# Mutations in a nanobody designed against ArdA

The target was the antirestriction protein ArdA from Eubacteriales.

Target sequence: MTREQIQHEGDRPLPCAAQEAFRCRPDALSDDEKTILSAMALQKGEAEAGEIFRESPEHLRDYTILKGVNSYAALGRYYLATETTVPEELYEYMDLGALGCRYEDEHPGVFIGSDYVCYPAEEQNLTMEMQ

Starting nanobody, numbered sequentially like the target: QVKLEESGGGSVQAGGSLRLSCAASGHTILILEMGWFRQVPGKEREGVARIDIFDNRAWYADSVRDRFTISQDNAKNTVYLQMNSLKLEDTAIYYCTLMGLVYGPRYSLEDVWGQGTQVTVSS

Predicted structure:
Amino acid sequence: MTREQIQHEGDRPLPCAAQEAFRCRPDALSDDEKTILSAMALQKGEAEAGEIFRESPEHLRDYTILKGVNSYAALGRYYLATETTVPEELYEYMDLGALGCRYEDEHPGVFIGSDYVCYPAEEQNLTMEMQ
Amino acid sequence: QVKLEESGGGSVQAGGSLRLSCAASGHTILILEMGWFRQVPGKEREGVARIDIFDNRAWYADSVRDRFTISQDNAKNTVYLQMNSLKLEDTAIYYCTLMGLVYGPRYSLEDVWGQGTQVTVSS
Repeated sequence: MTREQIQHEGDRPLPCAAQEAFRCRPDALSDDEKTILSAMALQKGEAEAGEIFRESPEHLRDYTILKGVNSYAALGRYYLATETTVPEELYEYMDLGALGCRYEDEHPGVFIGSDYVCYPAEEQNLTMEMQ
Repeated sequence: QVKLEESGGGSVQAGGSLRLSCAASGHTILILEMGWFRQVPGKEREGVARIDIFDNRAWYADSVRDRFTISQDNAKNTVYLQMNSLKLEDTAIYYCTLMGLVYGPRYSLEDVWGQGTQVTVSS
């Protein structure tokens, strides 16, 4: 096993066997990077997302993936856990879906696969999102 | 649904050339990458070449480096594999592949495969 293969397997969330070895090469985009690129393309359009990726690939790091947050109820649970002091034992009495919609209003983004991708905060007024 | 249409396969003598084409059609919101795999009967598939559509970067298996070239059309929905200096070992079924964002009940990244095209290299 080469040093590059060892580094690749240590740095990636899933084993290469799940994605074909060719696509897990060290210079390939990770699953998270593909998810972010997709979110950026939905936000800004394919042409602009492509230009940003080619000229400023570090911009992808301005996006946040909330892993496993795949519904508005999950997003509401995330909101309570990270931005409030509400005790967890009270969550069952709250409308988690509505709280998730509130989180989306304040943190625009998009659901892709099993995750919620947040757009960068300074770009909240640029998207065609959620309408 | 997304479909891949391959063409350009066939028979050629060793040292010859072939050019494979693969056109994507149907409903895809964003194509991230396209490429080719090949399979010799009785063996595992192996990746041959890939192109990342956004930055036009190409990757090649070591066995085909400097002999094969992957490229994309200006339309960005078609990729080509130029295969030069073909060897007997290149005989295989070649499959076009695509990774892209598709809308269904929700957005998801999908991996799409063509039906395959036979390439046969003879002495």

All structures and binding outcomes here are computational predictions, and none was measured in an assay.

## 1. E33->L/F54->S/S108->Y

With E33->L/F54->S/S108->Y, the binder was predicted to bind far worse, and it had no reliable pose. In the parent, E33 of CDR1 formed a salt bridge with target K34, which leucine cannot make. F54 of CDR2 lay against target L37, G50 and F53, a nonpolar helical surface that serine would barely cover. S108 of CDR3 only grazed target G113. Either lost interaction could have mattered.

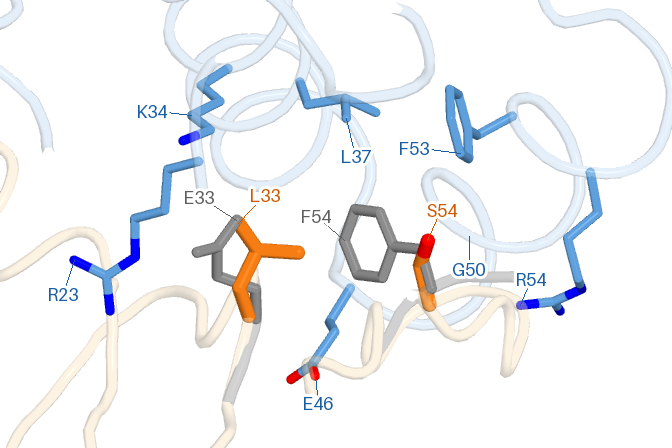
F54->S/E33->L overlaid on the parent's pose near target K34, L37 and F53, with old side chains gray, new ones orange and target residues blue. These views use one predicted model apiece and draw its polar contacts as dashes; some don't hold up in repeat predictions, and the text doesn't count them.

## 2. E33->D/R50->W/F54->R/T97->D

The E33->D/R50->W/F54->R/T97->D variant was predicted to be much less able to bind, and its placement was uncertain. Aspartate kept the charge of binder E33 but shortened its reach toward target K34. R50 of CDR2 had touched target F22 and hydrogen-bonded to its backbone, an arrangement rigid tryptophan might not reproduce. Arginine put a charge in place of the binder's F54 ring, while T97 had made no steady contact.

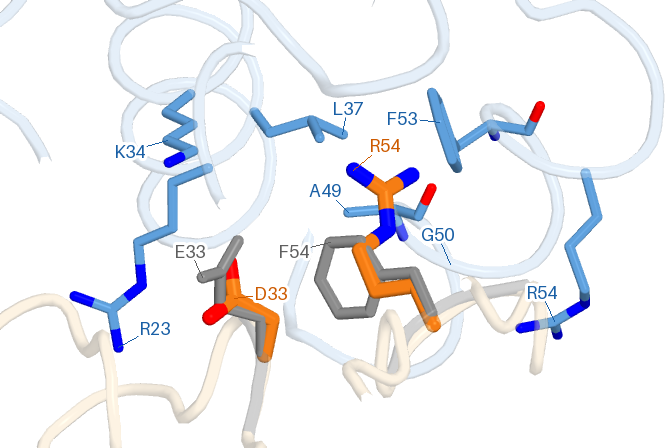
F54->R/E33->D overlaid on the parent's pose near target K34, L37 and F53.

## 3. L30->P/D52->A/L101->F

When L30->P/D52->A/L101->F was introduced, predicted binding weakened sharply and no dependable pose emerged. Binder L30 had rested against target A41 and E46, and L101 against target S38 and L42. Proline may have distorted CDR1, and phenylalanine may have crowded the helix beside CDR3. Binder D52 had no lasting target contact.

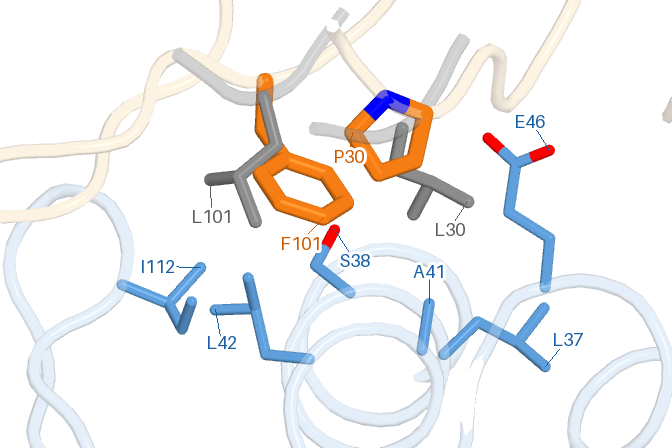
L30->P/L101->F near target S38, A41, L42 and E46.

## 4. R50->H/F54->Y/L101->I

Carrying R50->H/F54->Y/L101->I, the binder was expected to attach far less firmly, with no well-defined pose. Histidine lacks the reach with which binder R50 met the backbone of target F22. Tyrosine added a hydroxyl beside target L37 and F53, and isoleucine moved the branch point of the side chain facing target L42. Such modest changes suggested a need for close shape matching, though their effects could not be separated.

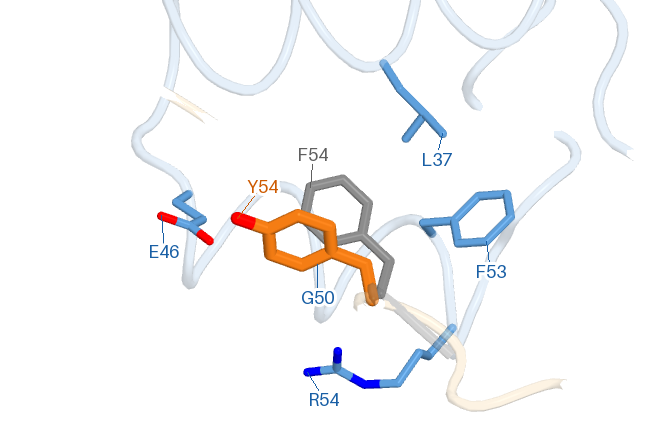
F54->Y overlaid on the parent's pose near target L37, G50 and F53.

## 5. L98->V/S108->R

The binder received L98->V/S108->R, and the predicted outcome was an improvement. Position 98 of CDR3 made no steady contact with either side chain. R108 brushed target I112 as well as G113, which serine had already grazed. The pose shifted, bringing framework F37 against target A18. These small additions did not clearly explain the gain. This candidate became the parent.

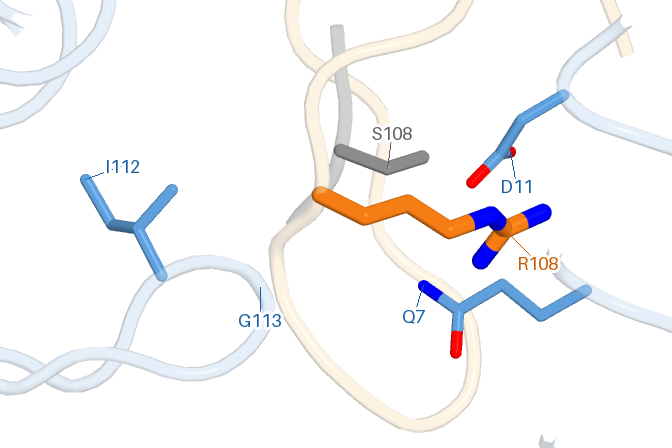
S108->R near target I112 and G113.

## 6. F54->R/D111->K

For F54->R/D111->K, the computed consequence for complex formation was a large loss, and the pose was unresolved. In this parent, binder F54 contacted target L37, E46, G50 and F53. Arginine probably suited that largely nonpolar site poorly, even with a glutamate nearby. Binder D111 had only skimmed target R12, but reversing its charge could have added repulsion.

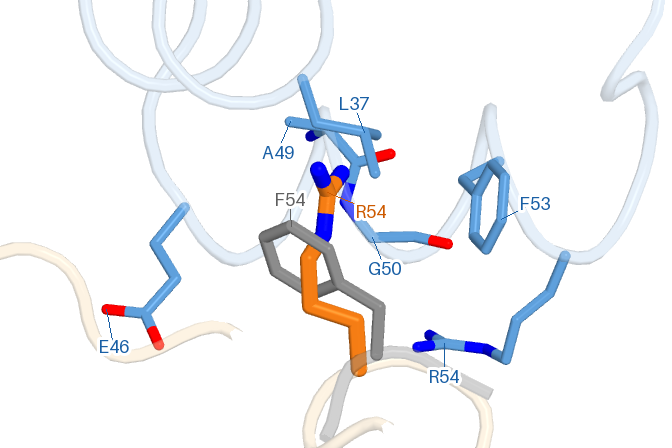
F54->R overlaid on the parent's pose near target L37, E46, G50 and F53.

## 7. R50->K/D52->E/D55->N

With R50->K/D52->E/D55->N, the binder was predicted to bind better. Among these CDR2 mutations, K50 kept the contact with target F22. Whereas D52 had hardly reached target L29, the longer E52 lay against it and hydrogen-bonded to its backbone, a plausible source of the gain. N55 still touched target F53 but no longer R54. The pose shifted, and binder F37 left target A18. All three mutations were carried forward.

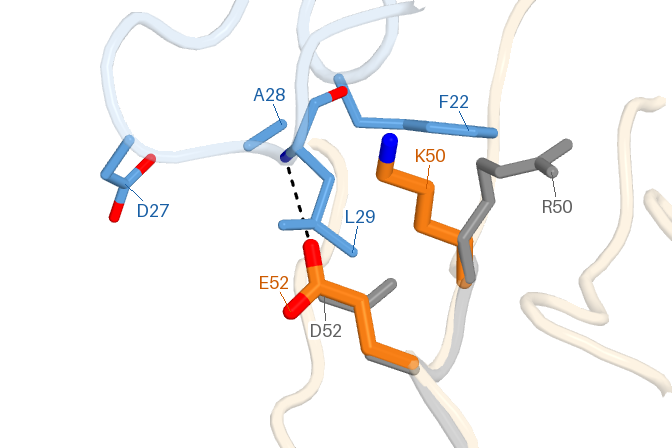
R50->K/D52->E near target F22, A28 and L29.

## 8. F54->L/N55->H/R57->Y/L101->I

The F54->L/N55->H/R57->Y/L101->I variant was modelled as far less able to bind and could not be placed reliably. Leucine kept binder position 54 nonpolar but lacked the flat ring that spanned target L37, A49, G50 and F53. Binder R57 had hydrogen-bonded to the backbone of target D27, which tyrosine might not reach. H55 added bulk beside target F53, and I101 again altered the shape facing target S38 and L42.

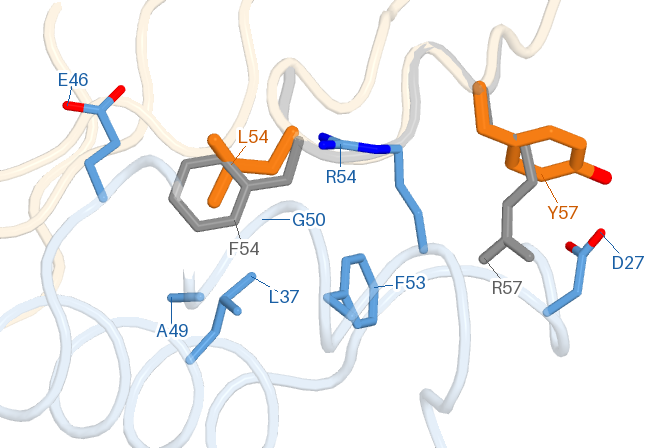
F54->L/R57->Y overlaid on the parent's pose near target D27, L37 and F53.

## 9. K50->R/E52->L/R106->E/R108->S

When K50->R/E52->L/R106->E/R108->S was introduced, computed binding weakened greatly, leaving no credible pose. Binder R106 in CDR3 had hydrogen-bonded to the backbone of target N70. Glutamate cannot donate such a bond and might be repelled by this acidic target. Leucine likewise could not reproduce the bond from binder E52 to target L29. The other mutations restored starting residues, beside target F22 and G113 respectively.

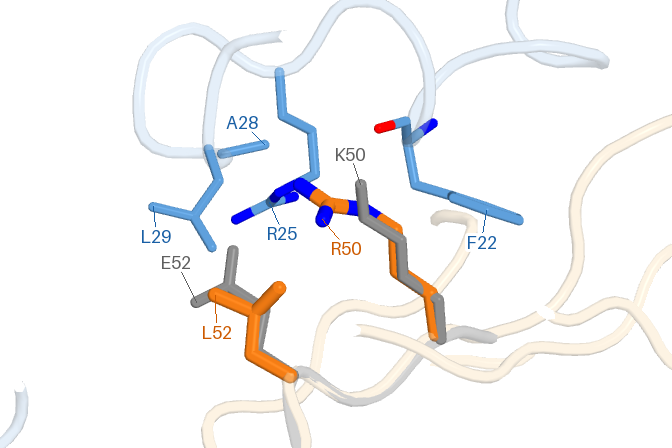
K50->R/E52->L overlaid on the parent's pose near target F22 and L29.

## 10. T28->I/E52->V/N55->D/V98->L

Carrying T28->I/E52->V/N55->D/V98->L, the binder was predicted to attach more firmly. V52 gave up the hydrogen bond to target L29 but kept a nonpolar contact. In the shifted pose, binder E33 touched that leucine and bonded to its backbone, perhaps compensating. D55 regained contact with target R54, a suitable neighbour for an acid, and stayed against F53. Binder positions 28 and 98 made no steady contact before or after.

Binder F37 and K50 both left target F22, and binder R57 lost its bond to target D27, so those contacts appeared dispensable. This candidate became the parent.

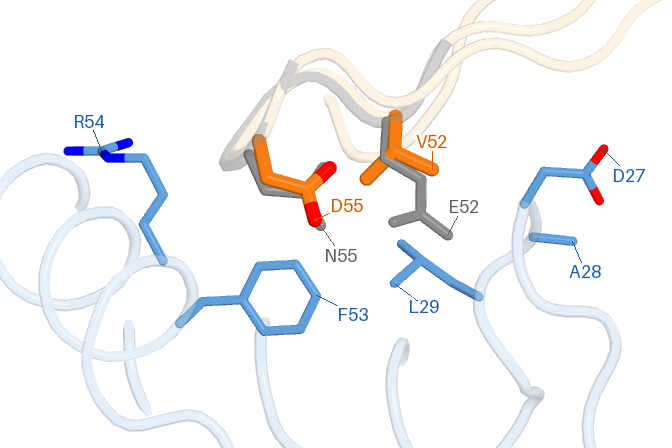
E52->V/N55->D near target L29, F53 and R54.

## 11. I29->P/V52->L/D55->L

The binder received I29->P/V52->L/D55->L, and the predicted outcome was a steep decline. P29 lost the faint contact of binder I29 with target L42 and E46. L52 reached target L37 as well as L29, and L55 kept target F53 while exchanging R54 for G50. As the pose shifted, binder L32 left target L37 and binder E33 left target L29. The proline or the bulkier L52 may have displaced CDR1.

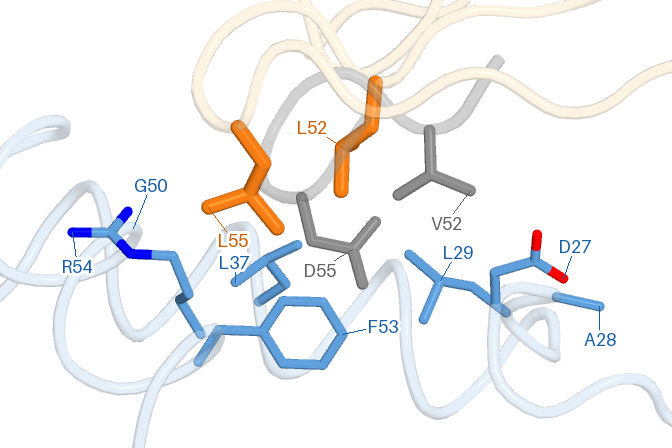
D55->L/V52->L near target L29, L37, G50 and F53.

## 12. L32->R/F54->G/R57->H/L109->I

For L32->R/F54->G/R57->H/L109->I, the modelled effect on complex formation was a heavy loss, with no trustworthy pose. Binder L32 had sat among target L29, K34 and L37, where arginine would bring a positive charge to two leucines and a lysine. Glycine removed the binder's F54 side chain altogether. Histidine shortened the residue bonding to the backbone of target P26, and I109 reshaped a CDR3 contact with target K34.

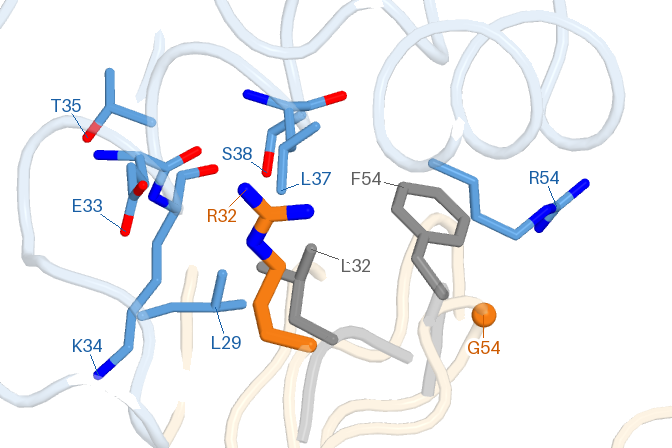
F54->G/L32->R overlaid on the parent's pose near target L29, K34 and L37.

## 13. L32->T/F54->S/R57->Y/W59->R

With L32->T/F54->S/R57->Y/W59->R, the binder was predicted to bind much worse, and it adopted a different pose. T32 and S54 abandoned the surface around target L37, with T32 touching target G113 and S54 bonding to the backbone of target N70. Binder positions 57 and 59 left target P26 and D27 for Y72 and C101, and R59 formed salt bridges with target E104 and D105. These new contacts apparently did not make up for the lost nonpolar ones.

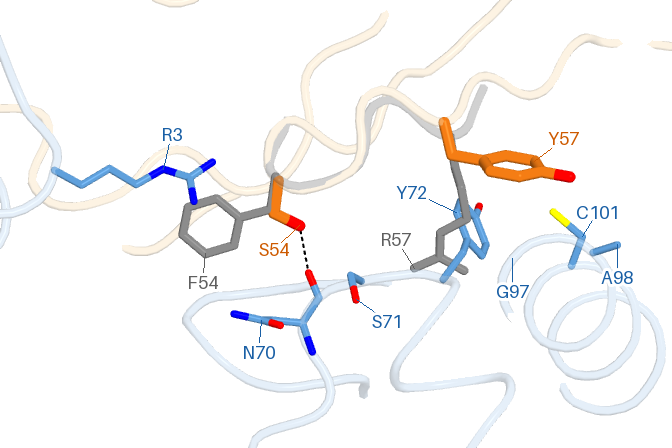
R57->Y/F54->S near target N70, Y72 and C101, with the parent overlaid on the new pose.

## 14. L101->S/Y107->F

The L101->S/Y107->F variant was expected to be far less able to bind, and its pose was indeterminate. Serine removed most of the nonpolar bulk facing target S38 and L42. Binder Y107 had lain against target L42, V110 and I112, with a backbone-to-backbone hydrogen bond to G113. Phenylalanine could in principle preserve these, making L101->S the likelier cause, although the missing hydroxyl might also have mattered.

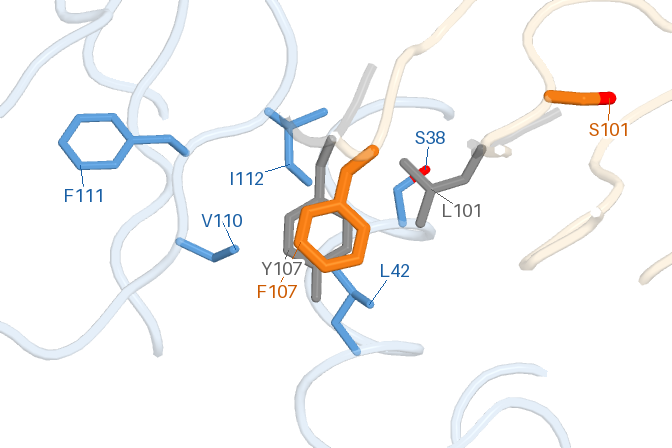
Y107->F/L101->S overlaid on the parent's pose near target S38, L42, V110 and I112.

## 15. L30->F/D55->N/R108->F/L109->Y

When L30->F/D55->N/R108->F/L109->Y was introduced, predicted binding weakened severely. F30 added target S38 and L42 to its contacts with A41 and E46. Y109 stayed against target K34, bonded to its backbone and reached I112. N55 and F108 kept their predecessors' contacts. However, the pose shifted, binder E33 lost its salt bridge with target K34, and binder F54 left target A49 and F53. The larger rings may have pushed these residues out of place.

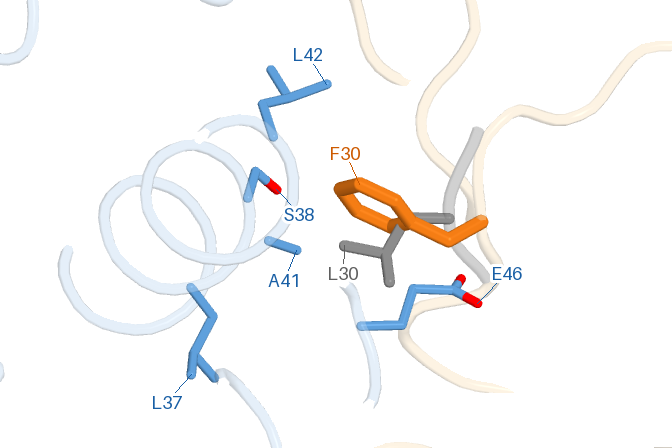
L30->F near target S38, A41, L42 and E46.

## The best design and what the predictions favor

Candidate 10 was the best overall. It differed from the start by T28->I/R50->K/D52->V/S108->R, had a confidently modelled interface and was predicted to bind far better.

Final sequence: QVKLEESGGGSVQAGGSLRLSCAASGHIILILEMGWFRQVPGKEREGVAKIVIFDNRAWYADSVRDRFTISQDNAKNTVYLQMNSLKLEDTAIYYCTLMGLVYGPRYRLEDVWGQGTQVTVSS

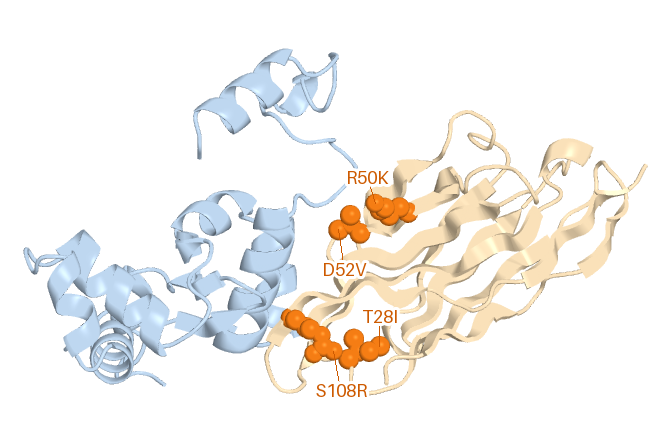
The whole final complex, with the target pale blue, the binder pale orange and side chains that differ from the start as orange spheres.

The predictions favored close nonpolar contact with the target's helices. Binder F54 covered target L37, A49, G50 and F53, with a backbone hydrogen bond to target R54. Binder leucines 30, 32, 101 and 109 lined the stretch from target K34 to E46, and Y107 bridged target L42 and the strand holding V110 and I112. Every candidate that replaced any of these residues fared far worse, although no mutation was tested alone.

Around this core, the predictions favored an acid at binder 33 for target K34, a compact valine at 52 for target L29, and aspartate or asparagine at 55 beside target F53. Arginines at 57 and 106 supplied hydrogen bonds to the target's loop backbones, and arginine at 108 accompanied every improvement despite little contact.

The predictions disfavored candidates with prolines in CDR1, with charged or small residues in the nonpolar core, or with extra bulk that gained local contacts while the binder's E33 or F54 lost theirs.